# Side-chain swaps in a minibinder against UPF0237 protein emb_1d0626

The target was the bacterial UPF0237 protein emb_1d0626.

Target sequence: MKTRAILSVLGEDRVGIVAAVSAALASCGVNIEDIRQTILSGVFSMTMLVTVDEETCPFDRVQAKLAEVANEMGLQITLQREDVFRFMHRI

Starting binder: GKEAVRRVLEEFLEEFPEFRGSVSVEVIDGDFKLEFSIKTNDMARIASAEEKREELVARIREALQ

Predicted structure:
């Protein structure tokens, strides 16, 4: 089952954030479809549209890999299923 | 100031025209806001775009000094 998801990153701007996140996604067979990045006042913000093949790598395992990156680099990283994301933001 | 940053962005886009429409910079209170968009699933293109974004940021910071 392939699931579209929204990946969000927030933290201090520093070299290597995109490389680390992309490597984690690649290790789980996650496909990146779109990336939007913003730098404002030294703060890095990024949103990715990704596709997770849950038969290749369960969604929870992708989240765990991203949590490792977040902890290592001092970032806030979230991954939400696209349909859950849209439901939560309809209010 | 603002004119120096605008010239940096114009020079960047002349060097790398593939980013026209994909990057914007606004000068705010002696600092800047940068937005950068990438629409590709090619990891080599993502890595190349990241290198160019880092170069642009460095040029902008130098211009704001």
């Amino acid at each position: 089952m392939k699931t579209r998801a929204i990946l969000s990153v927030l933290g201090e701007d520093r070299v290597g954030i995109v490389a680390a996140v992309s490597a984690a996604l690649a290790s789980c067979g996650v496909n990146i479809e779109d990336i939007r990045q913003t730098i404002l006042s030294g703060v890095f913000s990024m949103t990715m549209l990704v596709t997770v093949d849950e038969e290749t790598c369960p969604f929870d395992r992708v989240q765990a890999k991203l949590a490792e990156v977040a902890n290592e680099m001092g970032l806030q990283i979230t991954l939400q299923r696209e349909d859950v994301f849209r439901f939560m933001h309809r209010i | 100031g603002k004119e120096a940053v605008r010239r940096v962005l114009e020079e960047f886009l002349e060097e790398f025209p593939e980013f026209r429409g994909s990057v914007s910079v606004e000068v705010i209170d002696g600092d800047f806001k940068l937005e950068f968009s990438i629409k590709t699933n090619d990891m080599a293109r993502i890595a190349s775009a990241e290198e160019k974004r880092e170069e642009l940021v460095a040029r902008i910071r130098e211009a704001l000094q």

All structures and binding effects described here were computed, not measured.

## F36L and N41V

On the binder's second strand, F36 made a backbone hydrogen bond with target Q37, while loop residue N41 grazed target N31 and I32. In the F36L/N41V mutant, the predicted interaction was about the same.

L36 kept the backbone bond and rested against target Q37, and V41 stayed peripheral. Strand pairing apparently did not need an aromatic ring here. Neither swap was kept.

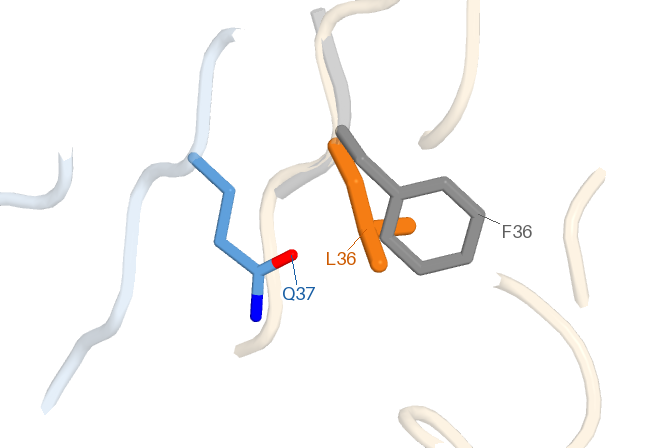
F36L beside target Q37, with the old side chain gray, the new one orange and the target residue blue. The close-ups each come from a single predicted structure, whose polar contacts are dashed; a bond that most other predictions lack is treated as absent in the text.

## E35F and R61E

The binder's strand residue E35 lay against target T38, and R61, on its second helix, formed a salt bridge with target D13. Bottom line on this pair: poorer predicted binding.

The mutant could not be placed reliably on the target and was dropped. E61 may have repelled target D13, but its effect could not be separated from that of E35F.

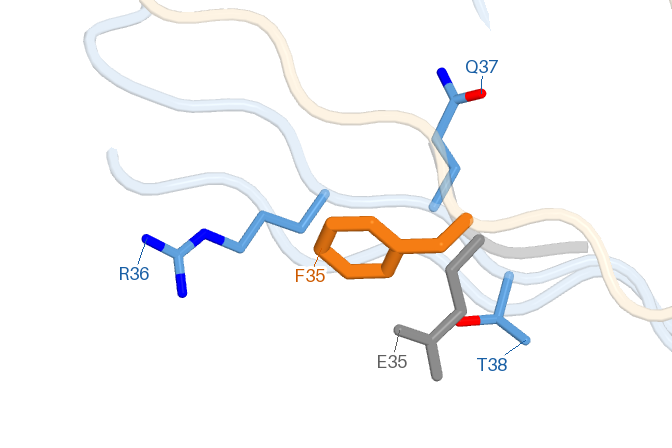
E35F with target R36, Q37 and T38.

## E54H

Binder E54, on the second helix, touched target loop residue V15. Here E54H raised predicted binding, giving a new best design so far.

H54 contacted both R14 and V15 of the target. Broader loop contact probably helped, as might removing a negative charge near target D13. Binder D31 and N41 also gained hydrogen bonds to target S41 and N31, respectively, while binder R61 lost its salt bridge.

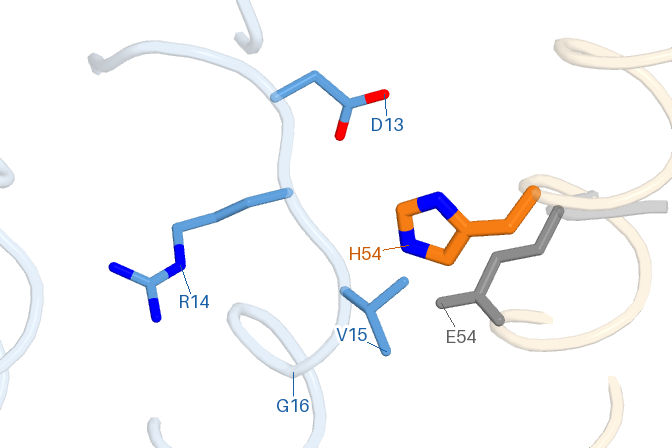
E54H with target D13, R14, V15 and G16.

## L34T, E35Y, T40M and I46L

Binder L34 paired its backbone with target I39 and packed against it, and helix residue I46 sat against target I32 and I35. Binder E35 and T40 made only glancing contacts. In this mutant, the modelled interaction was greatly weakened relative to the E54H design.

No dependable binding pose emerged. Disturbed hydrophobic packing at binder positions 34 and 46 was a plausible cause, though no single swap could be blamed.

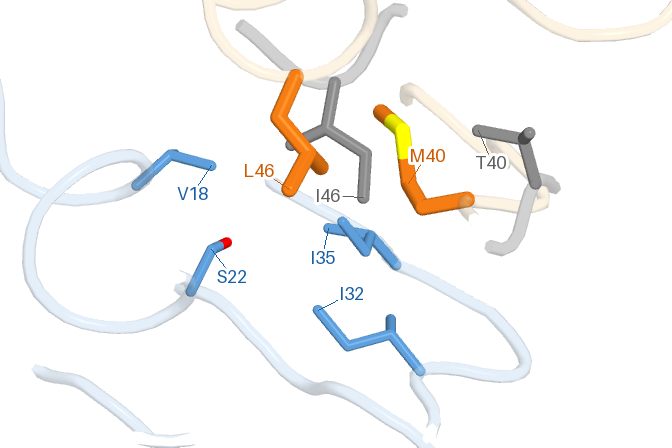
I46L and T40M with target V18, S22, I32 and I35.

## L34I

This swap changed only binder L34, the strand partner of target I39. The bottom line was weaker predicted binding, so leucine stayed.

I34 kept the backbone bond but no longer packed against target I39, and binder I38 lost its packing with target I35. Isoleucine branches closer to the backbone than leucine, so shape seemed to matter beyond hydrophobicity alone.

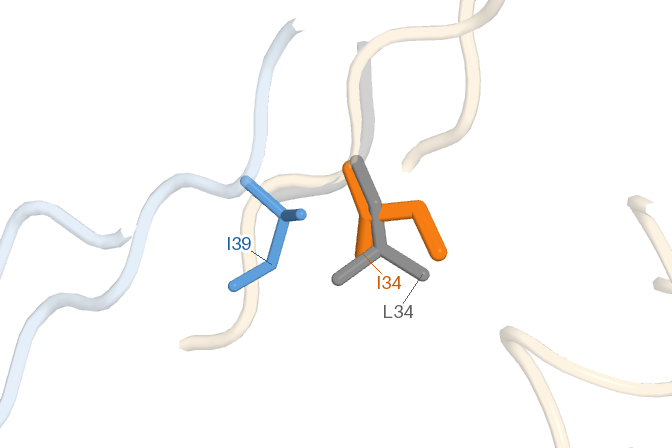
L34I with target I39.

## F36Q and R53K

Binder F36 paired with target Q37. From the binder's second helix, R53 formed a salt bridge with target D13, hydrogen-bonded to Q37 and touched F44. Here the swaps lowered predicted binding and were discarded.

K53 kept the salt bridge but lost the hydrogen bond, while Q36 added its own to target Q37. Binder L34 lost its packing against target I39. That loss, or lysine's more limited hydrogen bonding, could have been responsible.

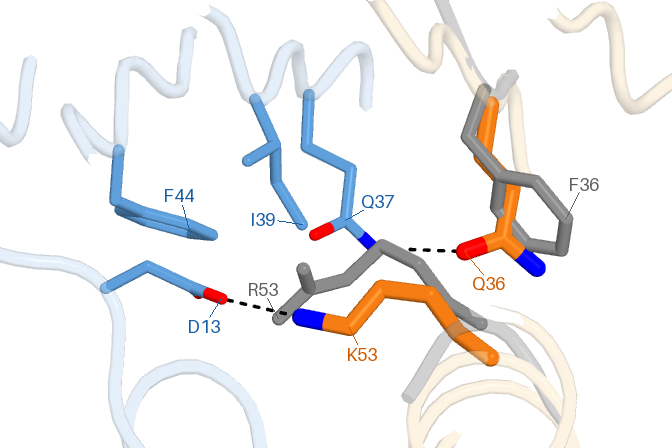
R53K and F36Q with target D13, Q37, I39 and F44.

## L34E and E35D

Binder L34 held target I39 through both backbone bonding and packing, whereas E35 only brushed target Q37 and T38. In the L34E/E35D mutant, the computed interaction was far weaker.

Its position on the target was uncertain. Glutamate probably suited the nonpolar I39 surface poorly, and aspartate generally disfavors strands, so both swaps may have contributed.

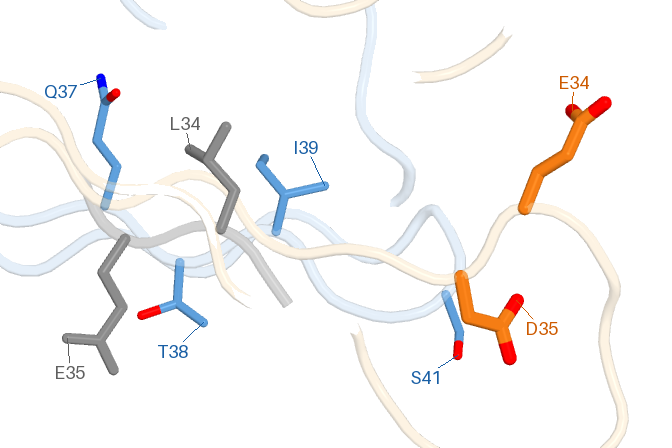
E35D and L34E, overlaid on the earlier design's pose, with target Q37, T38, I39 and S41.

## R53H

Binder R53 linked the target's loop residue D13 with its strand residues Q37 and F44. Bottom line on R53H: much poorer predicted binding.

No trustworthy complex was obtained, and arginine stayed. Histidine is shorter and mostly neutral, so it likely lacked the reach and charge needed to engage target D13.

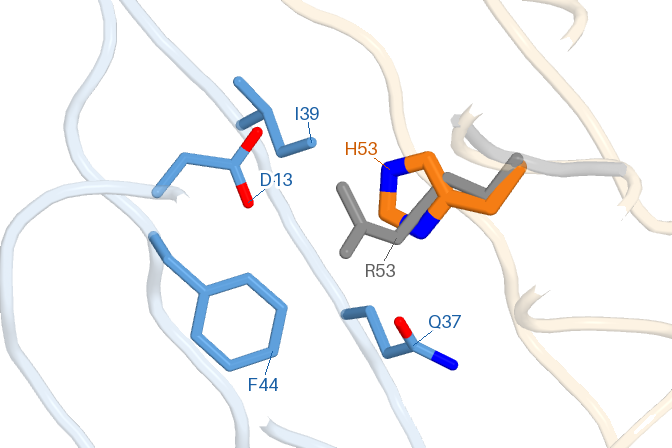
R53H with target D13, Q37, I39 and F44.

## K33E, F36Y, I46M and E50D

On the binder's strand, K33 lay against target T38 and L40, and F36 paired with target Q37. On its helix, I46 touched target I32 and I35, and E50 touched target V18. Here the swaps kept predicted binding roughly steady and were not adopted.

Every replacement retained its partners, and Y36 added packing against target Q37. These positions appeared to allow some variation, even a charge reversal at 33, although opposing effects could have cancelled.

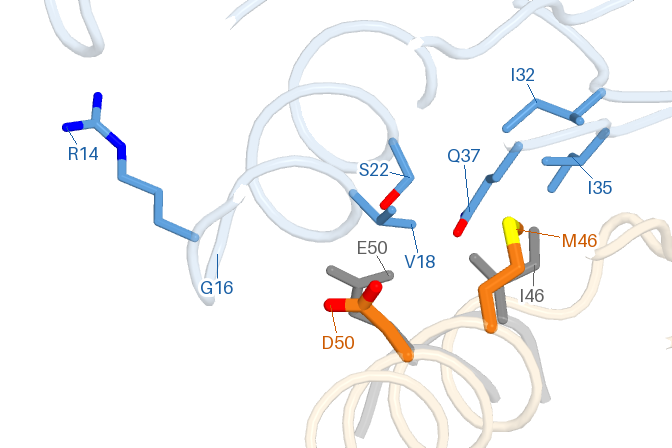
I46M and E50D with target R14, G16, V18, S22, I32, I35 and Q37.

## I38N and R61Y

The binder's strand residue I38 was backbone-bonded to target I35 and nestled against it, while R61 by now only skimmed target G42. In the I38N/R61Y mutant, the predicted interaction was weakened, and the E54H design remained the best so far.

N38 and Y61 made the same contacts as their predecessors, so the contacts did not explain the decline.

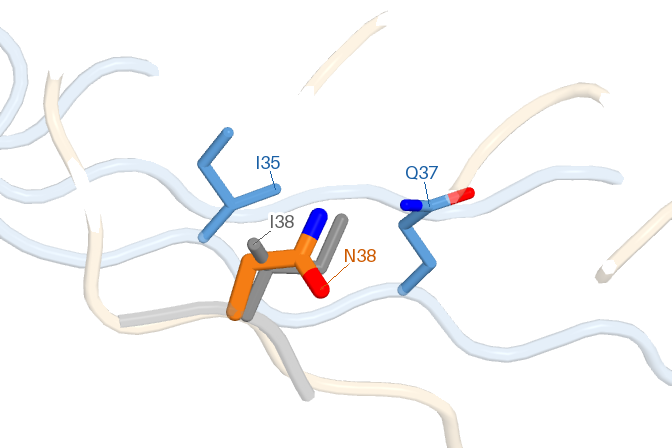
I38N with target I35 and Q37.

## F32V

Binder F32, early in the pairing strand, leaned on target I39. The bottom line for F32V was poorer modelled binding, so phenylalanine stayed.

V32 scarcely reached target I39, L40 and S41, and binder L34 also lost its packing against I39. The larger ring probably supported a small hydrophobic cluster that valine could not fill.

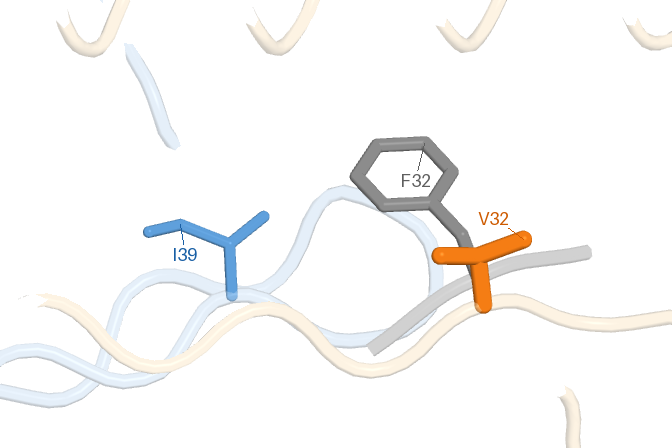
F32V with target I39.

## M43L and V57S

Both positions lay on the binder's second helix, where M43 met target helix residue S22 and V57 had no consistent target contact. Here the pair raised predicted binding, and both swaps joined E54H in the best design so far.

L43 still met target S22, and S57 made no lasting contact. Binder E50 gained hydrogen bonds to the backbone of target V18 and A19, and binder R53 shifted its packing from target F44 to I39. The helix may have settled more favorably, through either swap or both.

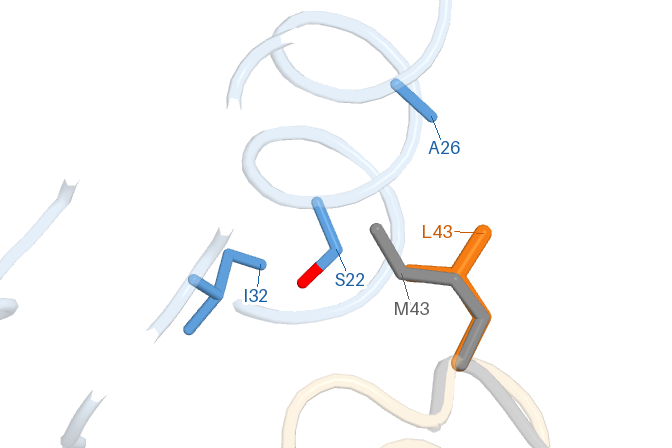
M43L with target S22, A26 and I32.

## D31T, F36I, N41L and R53T

Binder D31 and N41 hydrogen-bonded to target S41 and N31, respectively. Binder F36 paired with target Q37, and R53 engaged target D13, Q37 and I39. In this mutant, the computed interaction fell far below that of the best design so far.

No convincing pose was found. Given the R53H result, losing arginine was a likely contributor, though the other swaps may have added to the damage.

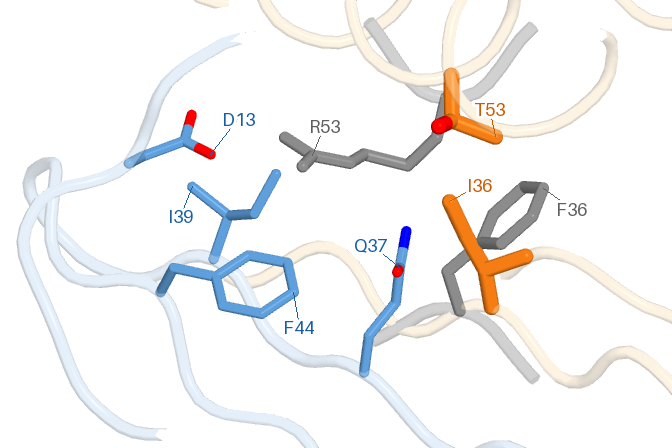
F36I and R53T with target D13, Q37, I39 and F44.

## K33Y

Binder K33 lay across target strand residues T38 and L40. Bottom line on K33Y: weaker predicted binding, so lysine stayed.

Y33 touched the same residues, and binder E35 even gained a salt bridge with target R36. The contacts offered no clear reason for the loss.

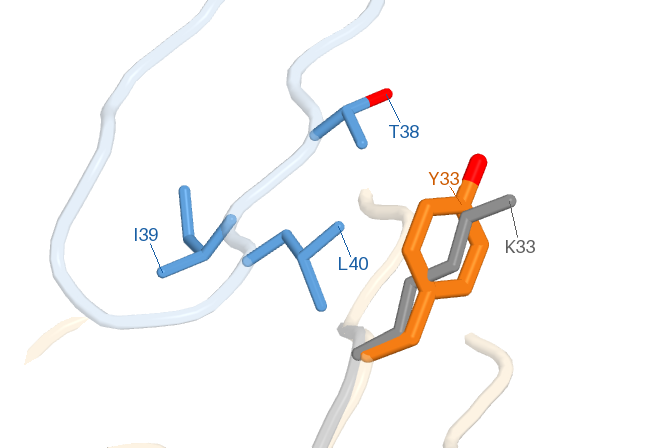
K33Y with target T38, I39 and L40.

## F36Q

Binder F36, the backbone partner of target Q37, was now changed alone. Here F36Q lowered predicted binding and was dropped.

Q36 kept the pairing and added packing and a hydrogen bond with target Q37. However, binder R53 lost its own bond to Q37, and binder L34 lost its packing against target I39. Glutamine's local gains seemingly came at the expense of more useful contacts nearby.

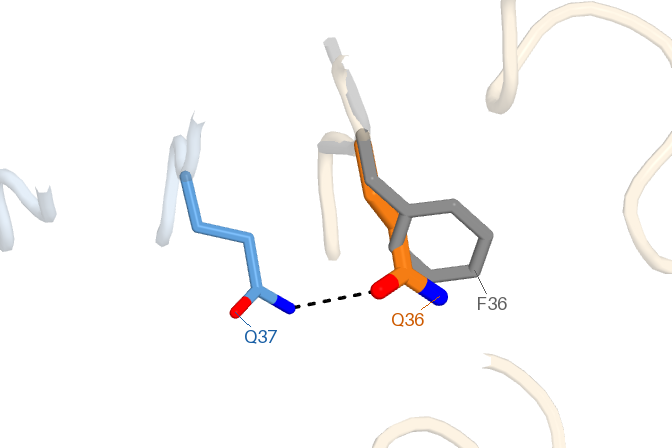
F36Q with target Q37.

## K2R, F36K, I38Q and A47V

Binder F36 paired with target Q37, and I38 both paired with and pressed against target I35. K2 and A47, on the binder's first and second helices, had no persistent target contacts. In this mutant, the predicted interaction was strengthened, and all four swaps were kept.

V47 reached target A19, while R2 remained uninvolved. K36 added packing and a hydrogen bond with target Q37, and Q38 retained only its backbone bond. Binder F32 gained a backbone bond with target S41, although binder E50 lost its bonds to target V18 and A19 and approached the like-charged D13. The new helix contact and longer strand pairing may have outweighed those costs, but no swap was tested alone.

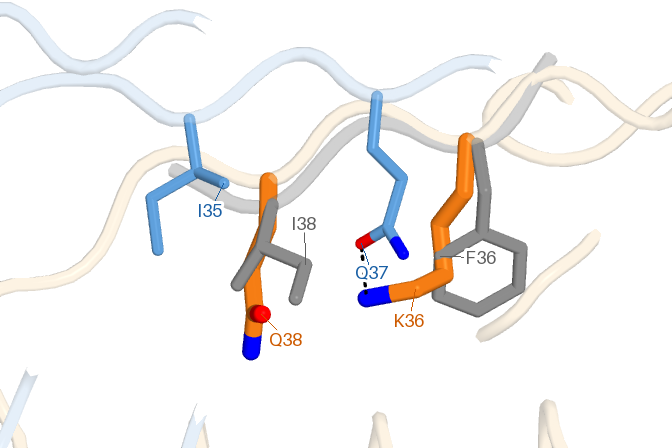
F36K and I38Q with target I35 and Q37.

## What this target wants from a binder

The best design overall carried K2R, F36K, I38Q, M43L, A47V, E54H and V57S, and was predicted to bind far better than the starting design.

Final binder: GREAVRRVLEEFLEEFPEFRGSVSVEVIDGDFKLEKSQKTNDLARIVSAEEKRHELSARIREALQ

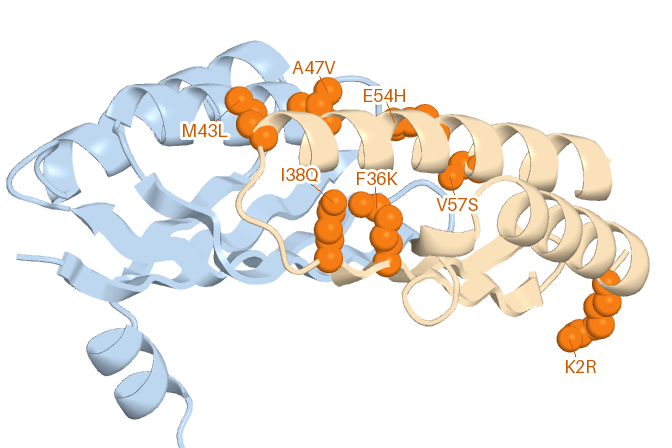
The whole final complex, with the target pale blue, the binder pale orange and side chains that differ from the start as orange spheres.

The predictions favored a binder strand whose positions 32, 34, 36 and 38 paired backbone to backbone with target S41, I39, Q37 and I35. They preferred bulky phenylalanine at 32 and leucine at 34. Positions 36 and 38 were more flexible: alongside other swaps, 36 accepted leucine, tyrosine or lysine, and 38 accepted glutamine.

On the binder's second helix, they favored arginine at 53 for target D13 and histidine at 54 against target R14 and V15. Nonpolar side chains at 43, 46 and 47 covered target S22, I32, I35 and A19, though their individual contributions were never isolated.

The predictions argued against shrinking binder F32, putting a beta-branched or acidic residue at 34, introducing K33Y or F36Q, and replacing R53. Extra polar contacts did not reliably improve modelled binding, particularly when L34 lost its packing against target I39.